# Antibody variants against a myxococcal polyhydroxyalkanoic acid system protein

The target was a polyhydroxyalkanoic acid system protein from Myxococcia. The site combined lysine-rich strands, a glycine-rich loop, and a helical patch of methionines and alanines.

Target sequence: MAKVVVQQNHSLSPDEAISKIAGFQEMMAKYGVKAKWKGHHADLKGLGVSGSIDVSDSEVVVTLKLGMMAKAAGVDADRLKKSIEKRLGPALSDG

Starting antibody Fv: VH: QVQLVQSGAEVKKPGASVKVSCKAFGYNFTMVFIHWVRQAPGQGLEWVGWILMSRGSTNYAQKFQGRVTMTRDTSISTAYMELSRLRSDDTAVYYCARFDLRKPDELIWGQGTMVTVSS VL: DIQMTQSPSSVSASVGDRVTIACRASESVDYYLNWYQQRPGKAPQLLIYAADDLASGVPSRFSGSGSGTDFTLTINSLQPEDFATYYCQQSDSTSFTFGGGTKLEIK

In silico complex, binder last:
Amino acid sequence: MAKVVVQQNHSLSPDEAISKIAGFQEMMAKYGVKAKWKGHHADLKGLGVSGSIDVSDSEVVVTLKLGMMAKAAGVDADRLKKSIEKRLGPALSDG
Amino acid sequence: QVQLVQSGAEVKKPGASVKVSCKAFGYNFTMVFIHWVRQAPGQGLEWVGWILMSRGSTNYAQKFQGRVTMTRDTSISTAYMELSRLRSDDTAVYYCARFDLRKPDELIWGQGTMVTVSS
Amino acid sequence: DIQMTQSPSSVSASVGDRVTIACRASESVDYYLNWYQQRPGKAPQLLIYAADDLASGVPSRFSGSGSGTDFTLTINSLQPEDFATYYCQQSDSTSFTFGGGTKLEIK
Repeated sequence: MAKVVVQQNHSLSPDEAISKIAGFQEMMAKYGVKAKWKGHHADLKGLGVSGSIDVSDSEVVVTLKLGMMAKAAGVDADRLKKSIEKRLGPALSDG
Repeated sequence: QVQLVQSGAEVKKPGASVKVSCKAFGYNFTMVFIHWVRQAPGQGLEWVGWILMSRGSTNYAQKFQGRVTMTRDTSISTAYMELSRLRSDDTAVYYCARFDLRKPDELIWGQGTMVTVSS
Repeated sequence: DIQMTQSPSSVSASVGDRVTIACRASESVDYYLNWYQQRPGKAPQLLIYAADDLASGVPSRFSGSGSGTDFTLTINSLQPEDFATYYCQQSDSTSFTFGGGTKLEIK
């Protein structure tokens, strides 16, 4: 099972951080992955990818697990990690 | 836009093989899986396996491992399921279903193909 | 393979009733649980995916809940067209095992 973890520091409130990553969530939705929020935690739900987003006072942590259909279709864990870092870093470093 | 058309009903003797086709109209098969599901008369649904249209990789239910082969021909947008060493309890309607990983809220089915195995 | 157990195997209900169908997995499938509706003589139709997300075009009277091993399909305000057999299916392993089905009969 390929697992991807991306951690990004931030100096925002948790609510502000969540709003700043809305564009990232919309991009994920185009690929069939939806976030279901309960407070500052989200379950990420997709048929080829599952995971979570955890938002605290100082960081956002995105955790993804790749299922068999995603791996068969060519989704690569290292590329996915880098793609998430590329989007999440700028969204949260806006000071 | 995508419509699945399956080959016609088959009558086979025990020990024979059957090959069912499933035409998946449309375009962009990059993340498109064709699932095969069967249903014996009066019984429930049973997953047989899937094939990834773009790469031809497959995943079969353990029960069918060694007897089923799924293939595809992307030039005519068609998936195939072949089941060998048929026995009477393989009598069922065989469905194909198109699933796109990018559209998890949609599943498009074929009309079903009745396969009857009798002495 | 993960085994899926549905209950009840059949239920009779009236138009307007609320019906609940249960599905239990032999080991955790997280939320990788789908529900299907199959009317007599027809191919199955996807009703709910990922435990609680409605498939395209499915009326809001249908809902799903649960995670892990225990899942529920609920039909609020049952309609005549809801007469069908309902199947759960897990998709968290190397196979995609269906439950045994629940036949919903309208009184």

All structures and outcomes here reflect how a computer model saw the interface, and none was measured experimentally. Numbering is sequential along each chain. Binder residues carry VH or VL, and residues without a prefix belong to the target.

At the start, VH F33, VH W50, VH L52 and VL F96 covered the patch formed by M69, A72 and A73. CDR-H3 gathered around L47, VL Y32 lay against L47 and S50, and VL aspartates paired with K36, K45 and K65. Each trial was compared with its parent, the best design up to that point.

## 1. VH positions 102 and 104, VL position 53

R to M at VH position 102, P to I at VH position 104 and D to A at VL position 53 together left predicted binding unchanged, and the parent was kept. VH M102 rested on target Y31, and VH I104 preserved the proline's contacts with G32 and L47. VL A53 gave up a salt bridge to K36. The changes may have been individually harmless or may have offset one another.

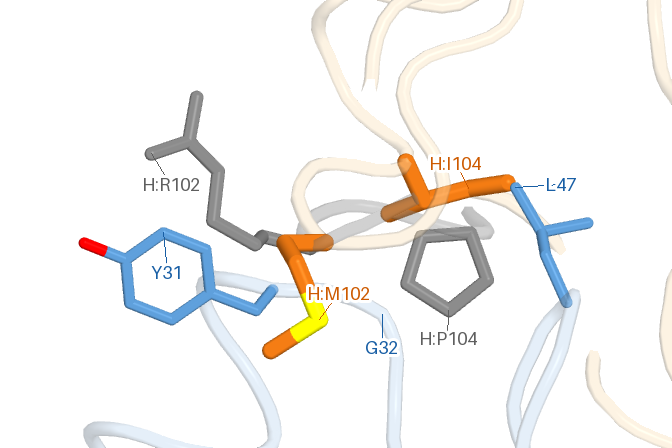
P to I at VH position 104 and R to M at VH position 102, with old side chains (gray) overlaid on the new pose (orange) beside target Y31, G32 and L47 (blue). Here and below, any dashes link polar atoms that lie close in one sampled model; some don't hold up in repeat predictions, and the text doesn't count them.

## 2. VL position 53

D to I at VL position 53 gave a better predicted binder, which became the parent. The salt bridge to K36 was replaced by packing against K34, K36 and K45, while VL Y32 gained a hydrogen bond to the G48 backbone. Lysines have long hydrocarbon stems beneath their charged tips, so this cluster probably offered isoleucine a nonpolar surface.

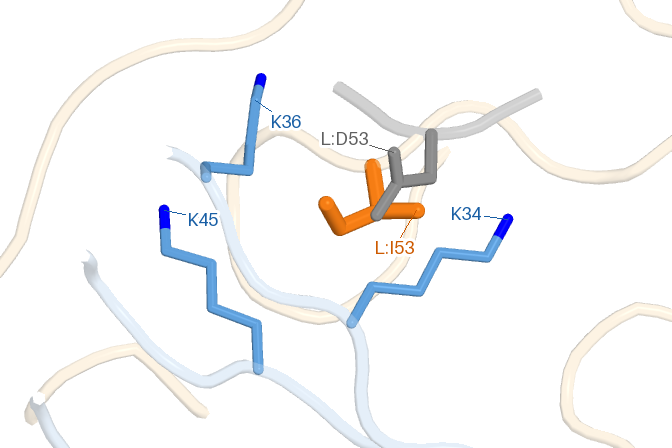
D to I at VL position 53, with target K34, K36 and K45.

## 3. VH position 30

T to M at VH position 30 was predicted to be neutral and was not kept. Threonine had only grazed A73, and methionine, despite its length, found no lasting contact.

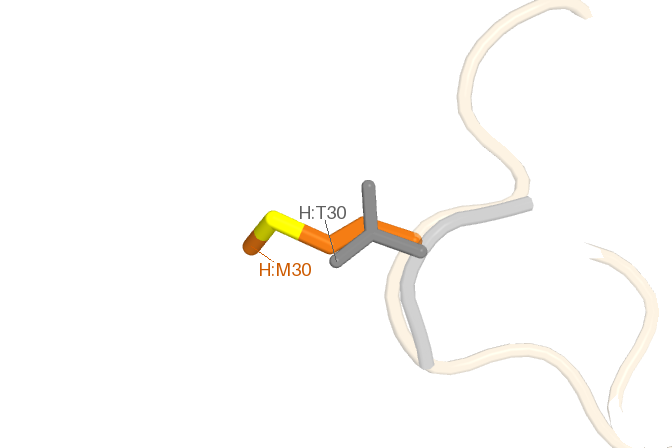
T to M at VH position 30, with no target residue near enough to draw.

## 4. VL position 31

Y to S at VL position 31 improved predicted binding and was carried forward. Tyrosine had hydrogen-bonded to D43 and leaned on D43 and K45, whereas serine hardly reached K45 and S50. However, VL A50 regained a backbone hydrogen bond with K45. Removing the ring may have let the neighbouring CDR-L2 settle against the strand.

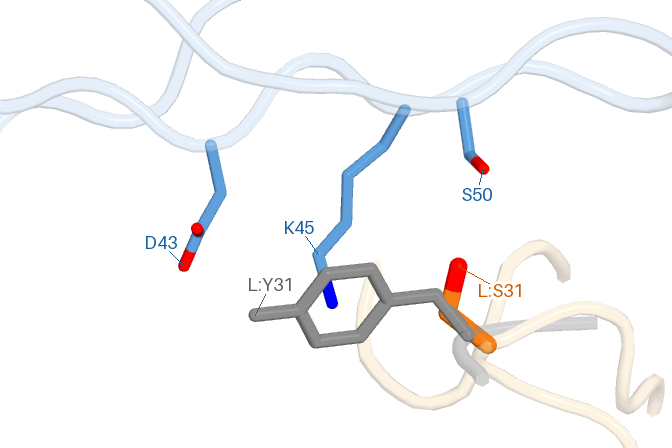
Y to S at VL position 31, near target D43, K45 and S50.

## 5. VL position 93

With S to L at VL position 93, predicted binding was unchanged, so the parent stood. Serine had skimmed M68, and leucine reached M1. VH W50 and VL D92 picked up contact with M68 as VL T94 lost it, suggesting a rearrangement with no net benefit.

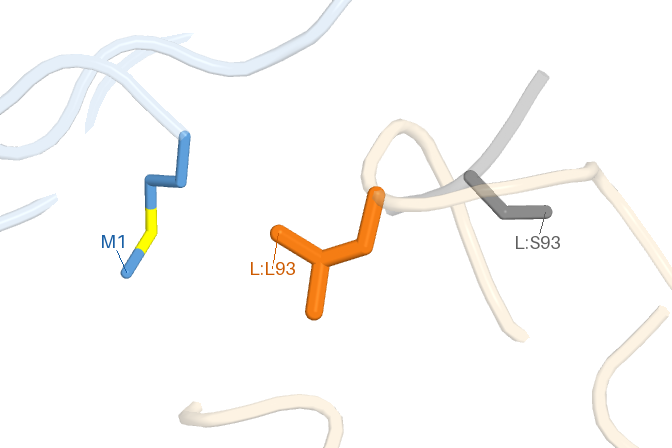
S to L at VL position 93, beside target M1.

## 6. VH position 99, VL positions 34 and 52

Combining F to Y at VH position 99, N to D at VL position 34 and D to A at VL position 52 gave a much poorer predicted binder, which was dropped. VH Y99 lost the phenylalanine's contact with M69, and VL A52 lost the salt bridges to K36 and K45. VL D34 stayed at the edge of nonpolar L47 but now carried a charge. Any of these could have contributed.

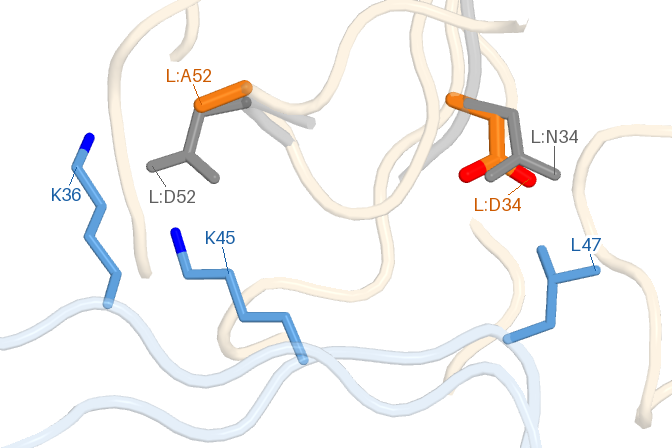
D to A at VL position 52 and N to D at VL position 34, with target K36, K45 and L47.

## 7. VH positions 31 and 99, VL position 32

M to Y at VH position 31, F to K at VH position 99 and Y to L at VL position 32 were jointly predicted to be highly deleterious and were discarded. The variant could not be placed reliably on the target, so its contacts were unknown. In the parent, VH M31 was peripheral, VH F99 touched M69, and VL Y32 lay along L47 to S50 amid hydrogen bonds to the target backbone. Losing either aromatic ring was a plausible cause.

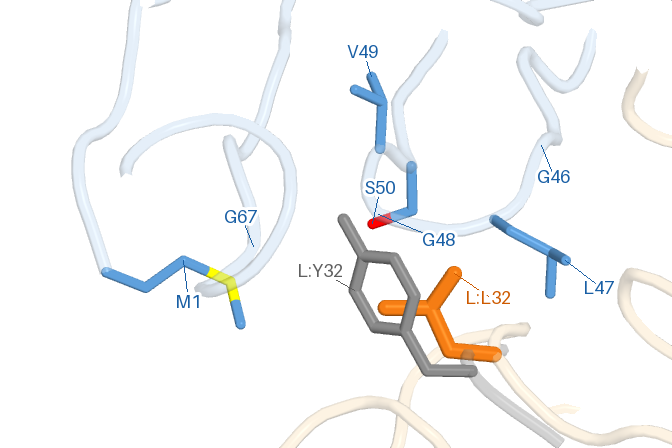
Y to L at VL position 32, with target M1, G46 to S50, and G67.

## 8. VH position 99

F to W at VH position 99 was predicted to be harmless, though it did not displace the parent. The side chain's contact moved from M69 to L47. Both are nonpolar, so the larger ring seemed to trade one greasy neighbour for another.

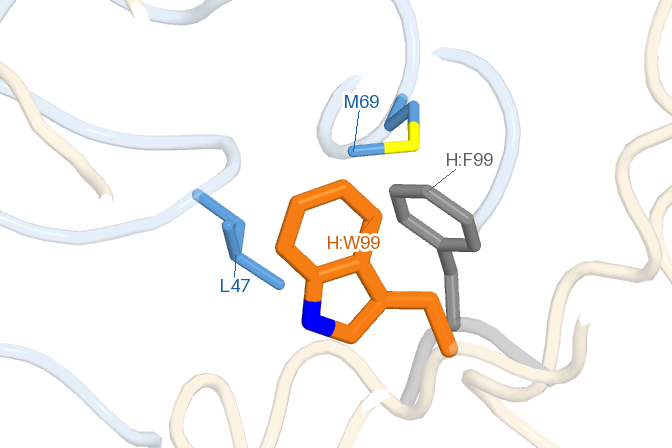
F to W at VH position 99, with target L47 and M69.

## 9. VH position 107, VL positions 55 and 92

L to T at VH position 107, A to L at VL position 55 and D to Y at VL position 92 were together predicted to be beneficial, and all entered the parent. VL Y92 packed against M1, which aspartate had only brushed, while the other two positions made no stable contact before or after. Elsewhere, VH W50 regained M69 and VH F99 regained L47. The tyrosine offered the most direct explanation, but it was not tested alone.

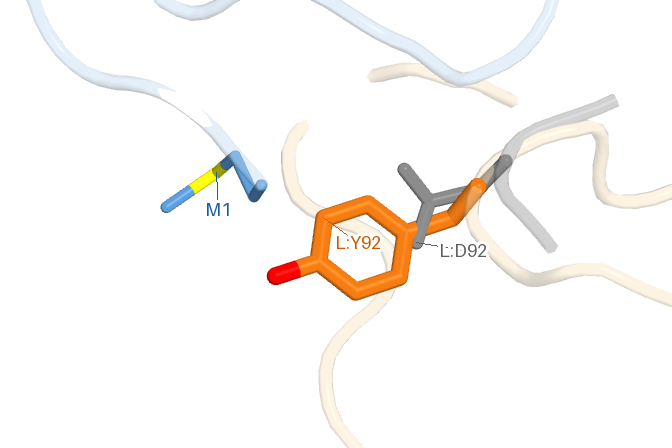
D to Y at VL position 92, beside target M1.

## 10. VL position 50

A to S at VL position 50 made no appreciable difference to predicted binding, and alanine stayed. Serine, only slightly larger, kept both the packing and the backbone hydrogen bond with K45.

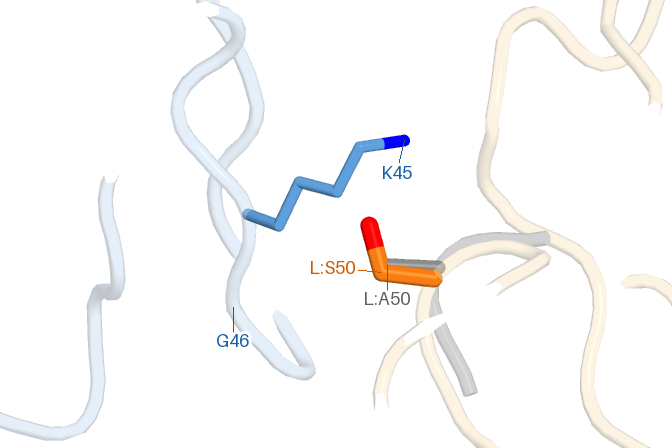
A to S at VL position 50, with target K45 and G46.

## 11. VL position 50

A to D at VL position 50 reduced predicted binding and was not adopted. Aspartate kept the K45 contacts and added packing and a hydrogen bond at G46, although VL D52 stopped packing against K45. The cost of stripping water from a carboxylate in this close spot may have outweighed the new contacts.

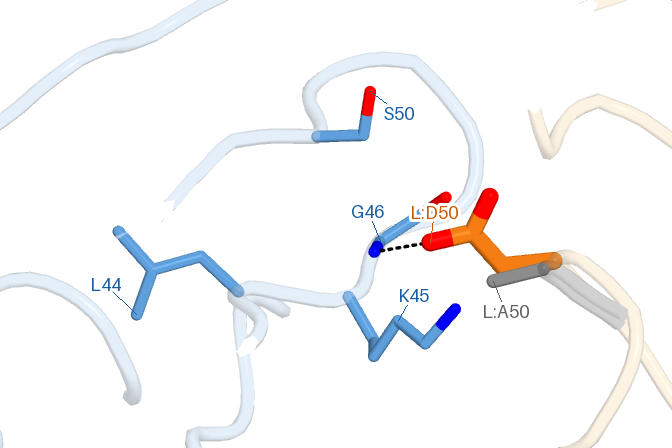
A to D at VL position 50, among target L44, K45, G46 and S50.

## 12. VH position 104

P to M at VH position 104 was predicted to be very harmful, so proline remained. Methionine still touched L47 but no longer G32. VH F99 also came off L47, and VL Y32 lost its hydrogen bond to the K65 backbone. Isoleucine had kept the G32 contact in trial 1, suggesting that a compact, conformationally restricted residue fitted here better than a long, flexible one.

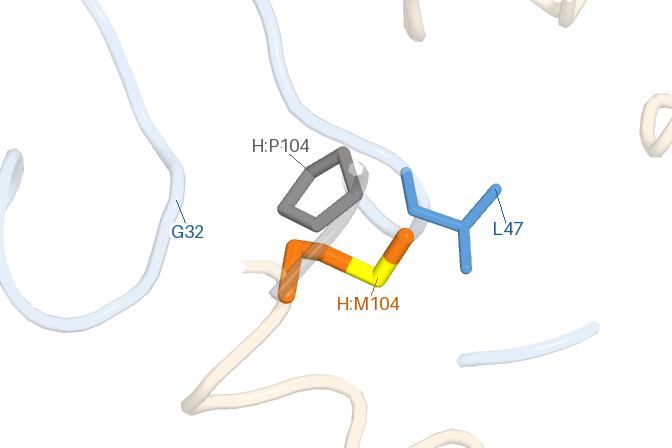
P to M at VH position 104, with target G32 and L47.

## 13. VH position 102

R to L at VH position 102 was predicted to be neutral, and the parent was retained. Arginine had rested on target Y31, while leucine only skirted K30, Y31 and G32. Methionine had also been tolerated in trial 1, so this position appeared permissive.

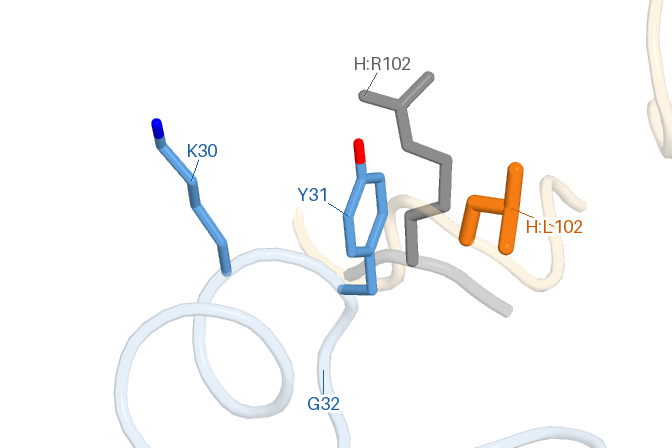
R to L at VH position 102, near target K30, Y31 and G32.

## 14. VL position 49

Y to L at VL position 49 produced a poorer predicted binder and was set aside. Both side chains at this framework position touched G46 and L47, so the direct contacts did not explain the result. A small shift in pose may have mattered, since VL D52 lost its packing against K45 and approached the like-charged D43.

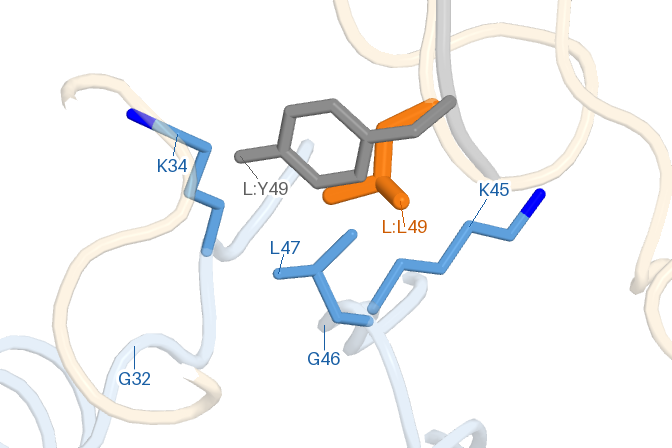
Y to L at VL position 49, with target G32, K34, K45, G46 and L47.

## 15. VL position 94

After T to S at VL position 94, predicted binding was unchanged and threonine was kept. Removing the methyl group loosened the contact with M68, which apparently contributed little.

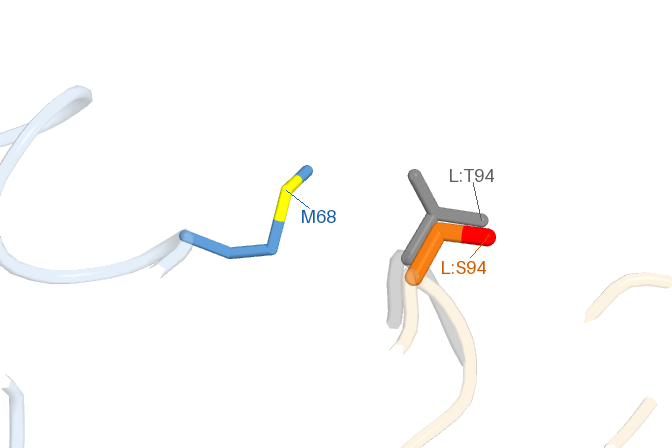
T to S at VL position 94, beside target M68.

## 16. VH positions 31 and 104, VL position 32

M to W at VH position 31, P to L at VH position 104 and Y to V at VL position 32 greatly reduced predicted binding, and none was retained. VH W31 kept contact with target Y31 and added A73 and V75. VH L104, however, lost G32, as methionine had. VL V32 barely reached the target and made none of the tyrosine's hydrogen bonds to the backbone of S50, K65 and G67. Both losses were likely contributors, but their effects could not be separated.

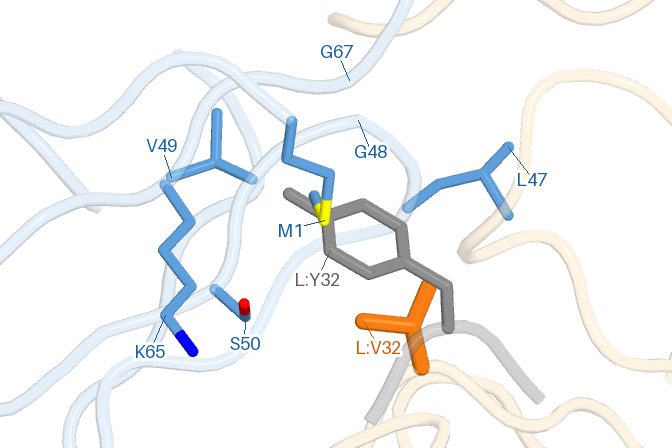
Y to V at VL position 32, with target M1, L47 to S50, K65 and G67.

## 17. VL position 50

A to W at VL position 50 yielded a far poorer predicted binder, leaving the parent in place. Tryptophan lay against K45 and S50 but lost the backbone hydrogen bond with K45, and VL Y32 lost its hold on S50. Given the serine and aspartate results, this position probably suited only a small, uncharged side chain.

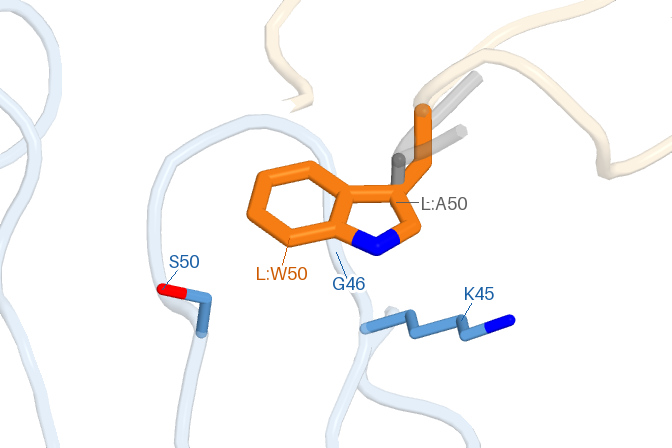
A to W at VL position 50, with target K45, G46 and S50.

## 18. VH position 100, VL positions 32 and 53

D to W at VH position 100, Y to Q at VL position 32 and I to D at VL position 53 were predicted to be strongly deleterious as a set and were rejected. VH position 100 remained only marginally in touch with L47. VL Q32, although polar, reproduced neither the tyrosine's hydrogen bonds nor its packing. VL D53 exchanged packing against K36 and K45 for the K36 salt bridge, undoing trial 2. The share owed to each change was unresolved.

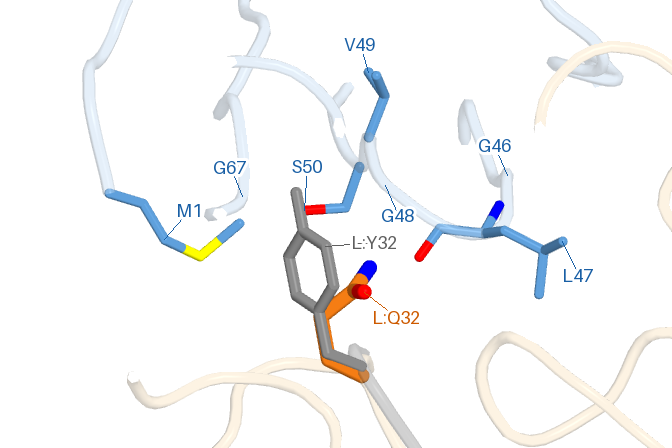
Y to Q at VL position 32, with target M1, G46 to S50, and G67.

## The final design

The best design was the one from trial 9, a far better predicted binder than the start, with a confidently modelled interface. In VL it carried Y to S at position 31, D to I at position 53, A to L at position 55 and D to Y at position 92. In VH it carried L to T at position 107.

Final sequence: VH: QVQLVQSGAEVKKPGASVKVSCKAFGYNFTMVFIHWVRQAPGQGLEWVGWILMSRGSTNYAQKFQGRVTMTRDTSISTAYMELSRLRSDDTAVYYCARFDLRKPDETIWGQGTMVTVSS VL: DIQMTQSPSSVSASVGDRVTIACRASESVDSYLNWYQQRPGKAPQLLIYAADILLSGVPSRFSGSGSGTDFTLTINSLQPEDFATYYCQQSYSTSFTFGGGTKLEIK

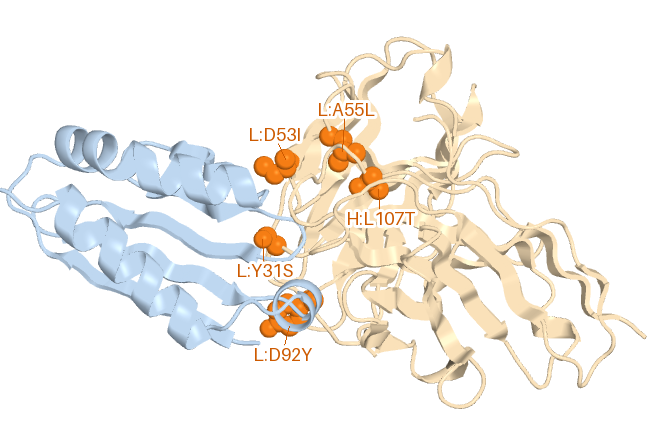
The final complex, with the target pale blue, the binder pale orange and side chains that differ from the start as orange spheres.

## What this target wants from a binder

At the lysine-rich strands, the predictions favored nonpolar packing alongside charge pairing: isoleucine at VL position 53, next to VL D52 and its salt bridges to K36 and K45. They also favored small residues near K45, namely serine at VL position 31 and alanine or serine at VL position 50.

Around the L47 loop, they preferred tyrosine to leucine at VL position 49, accepted phenylalanine or tryptophan at VH position 99, and favored a residue at VH position 104, such as proline, that touched both G32 and L47. VL Y32 appeared central, combining ring packing with hydrogen bonds to the target backbone. Every variant lacking it was a much poorer predicted binder, though each carried other changes too.

VH F33, VH W50, VH L52, VH L101 and VL F96 gave the helical patch a nonpolar cover but were never varied. VL Y92 against M1 belonged to a favored combination, while VH positions 30 and 102 and VL positions 93 and 94 tolerated the changes tried.

The predictions argued against bulk or negative charge at VL position 50, methionine at VH position 104, and replacing VL Y32 or VL Y49. They also cautioned against choosing aspartate merely because a target lysine lay nearby.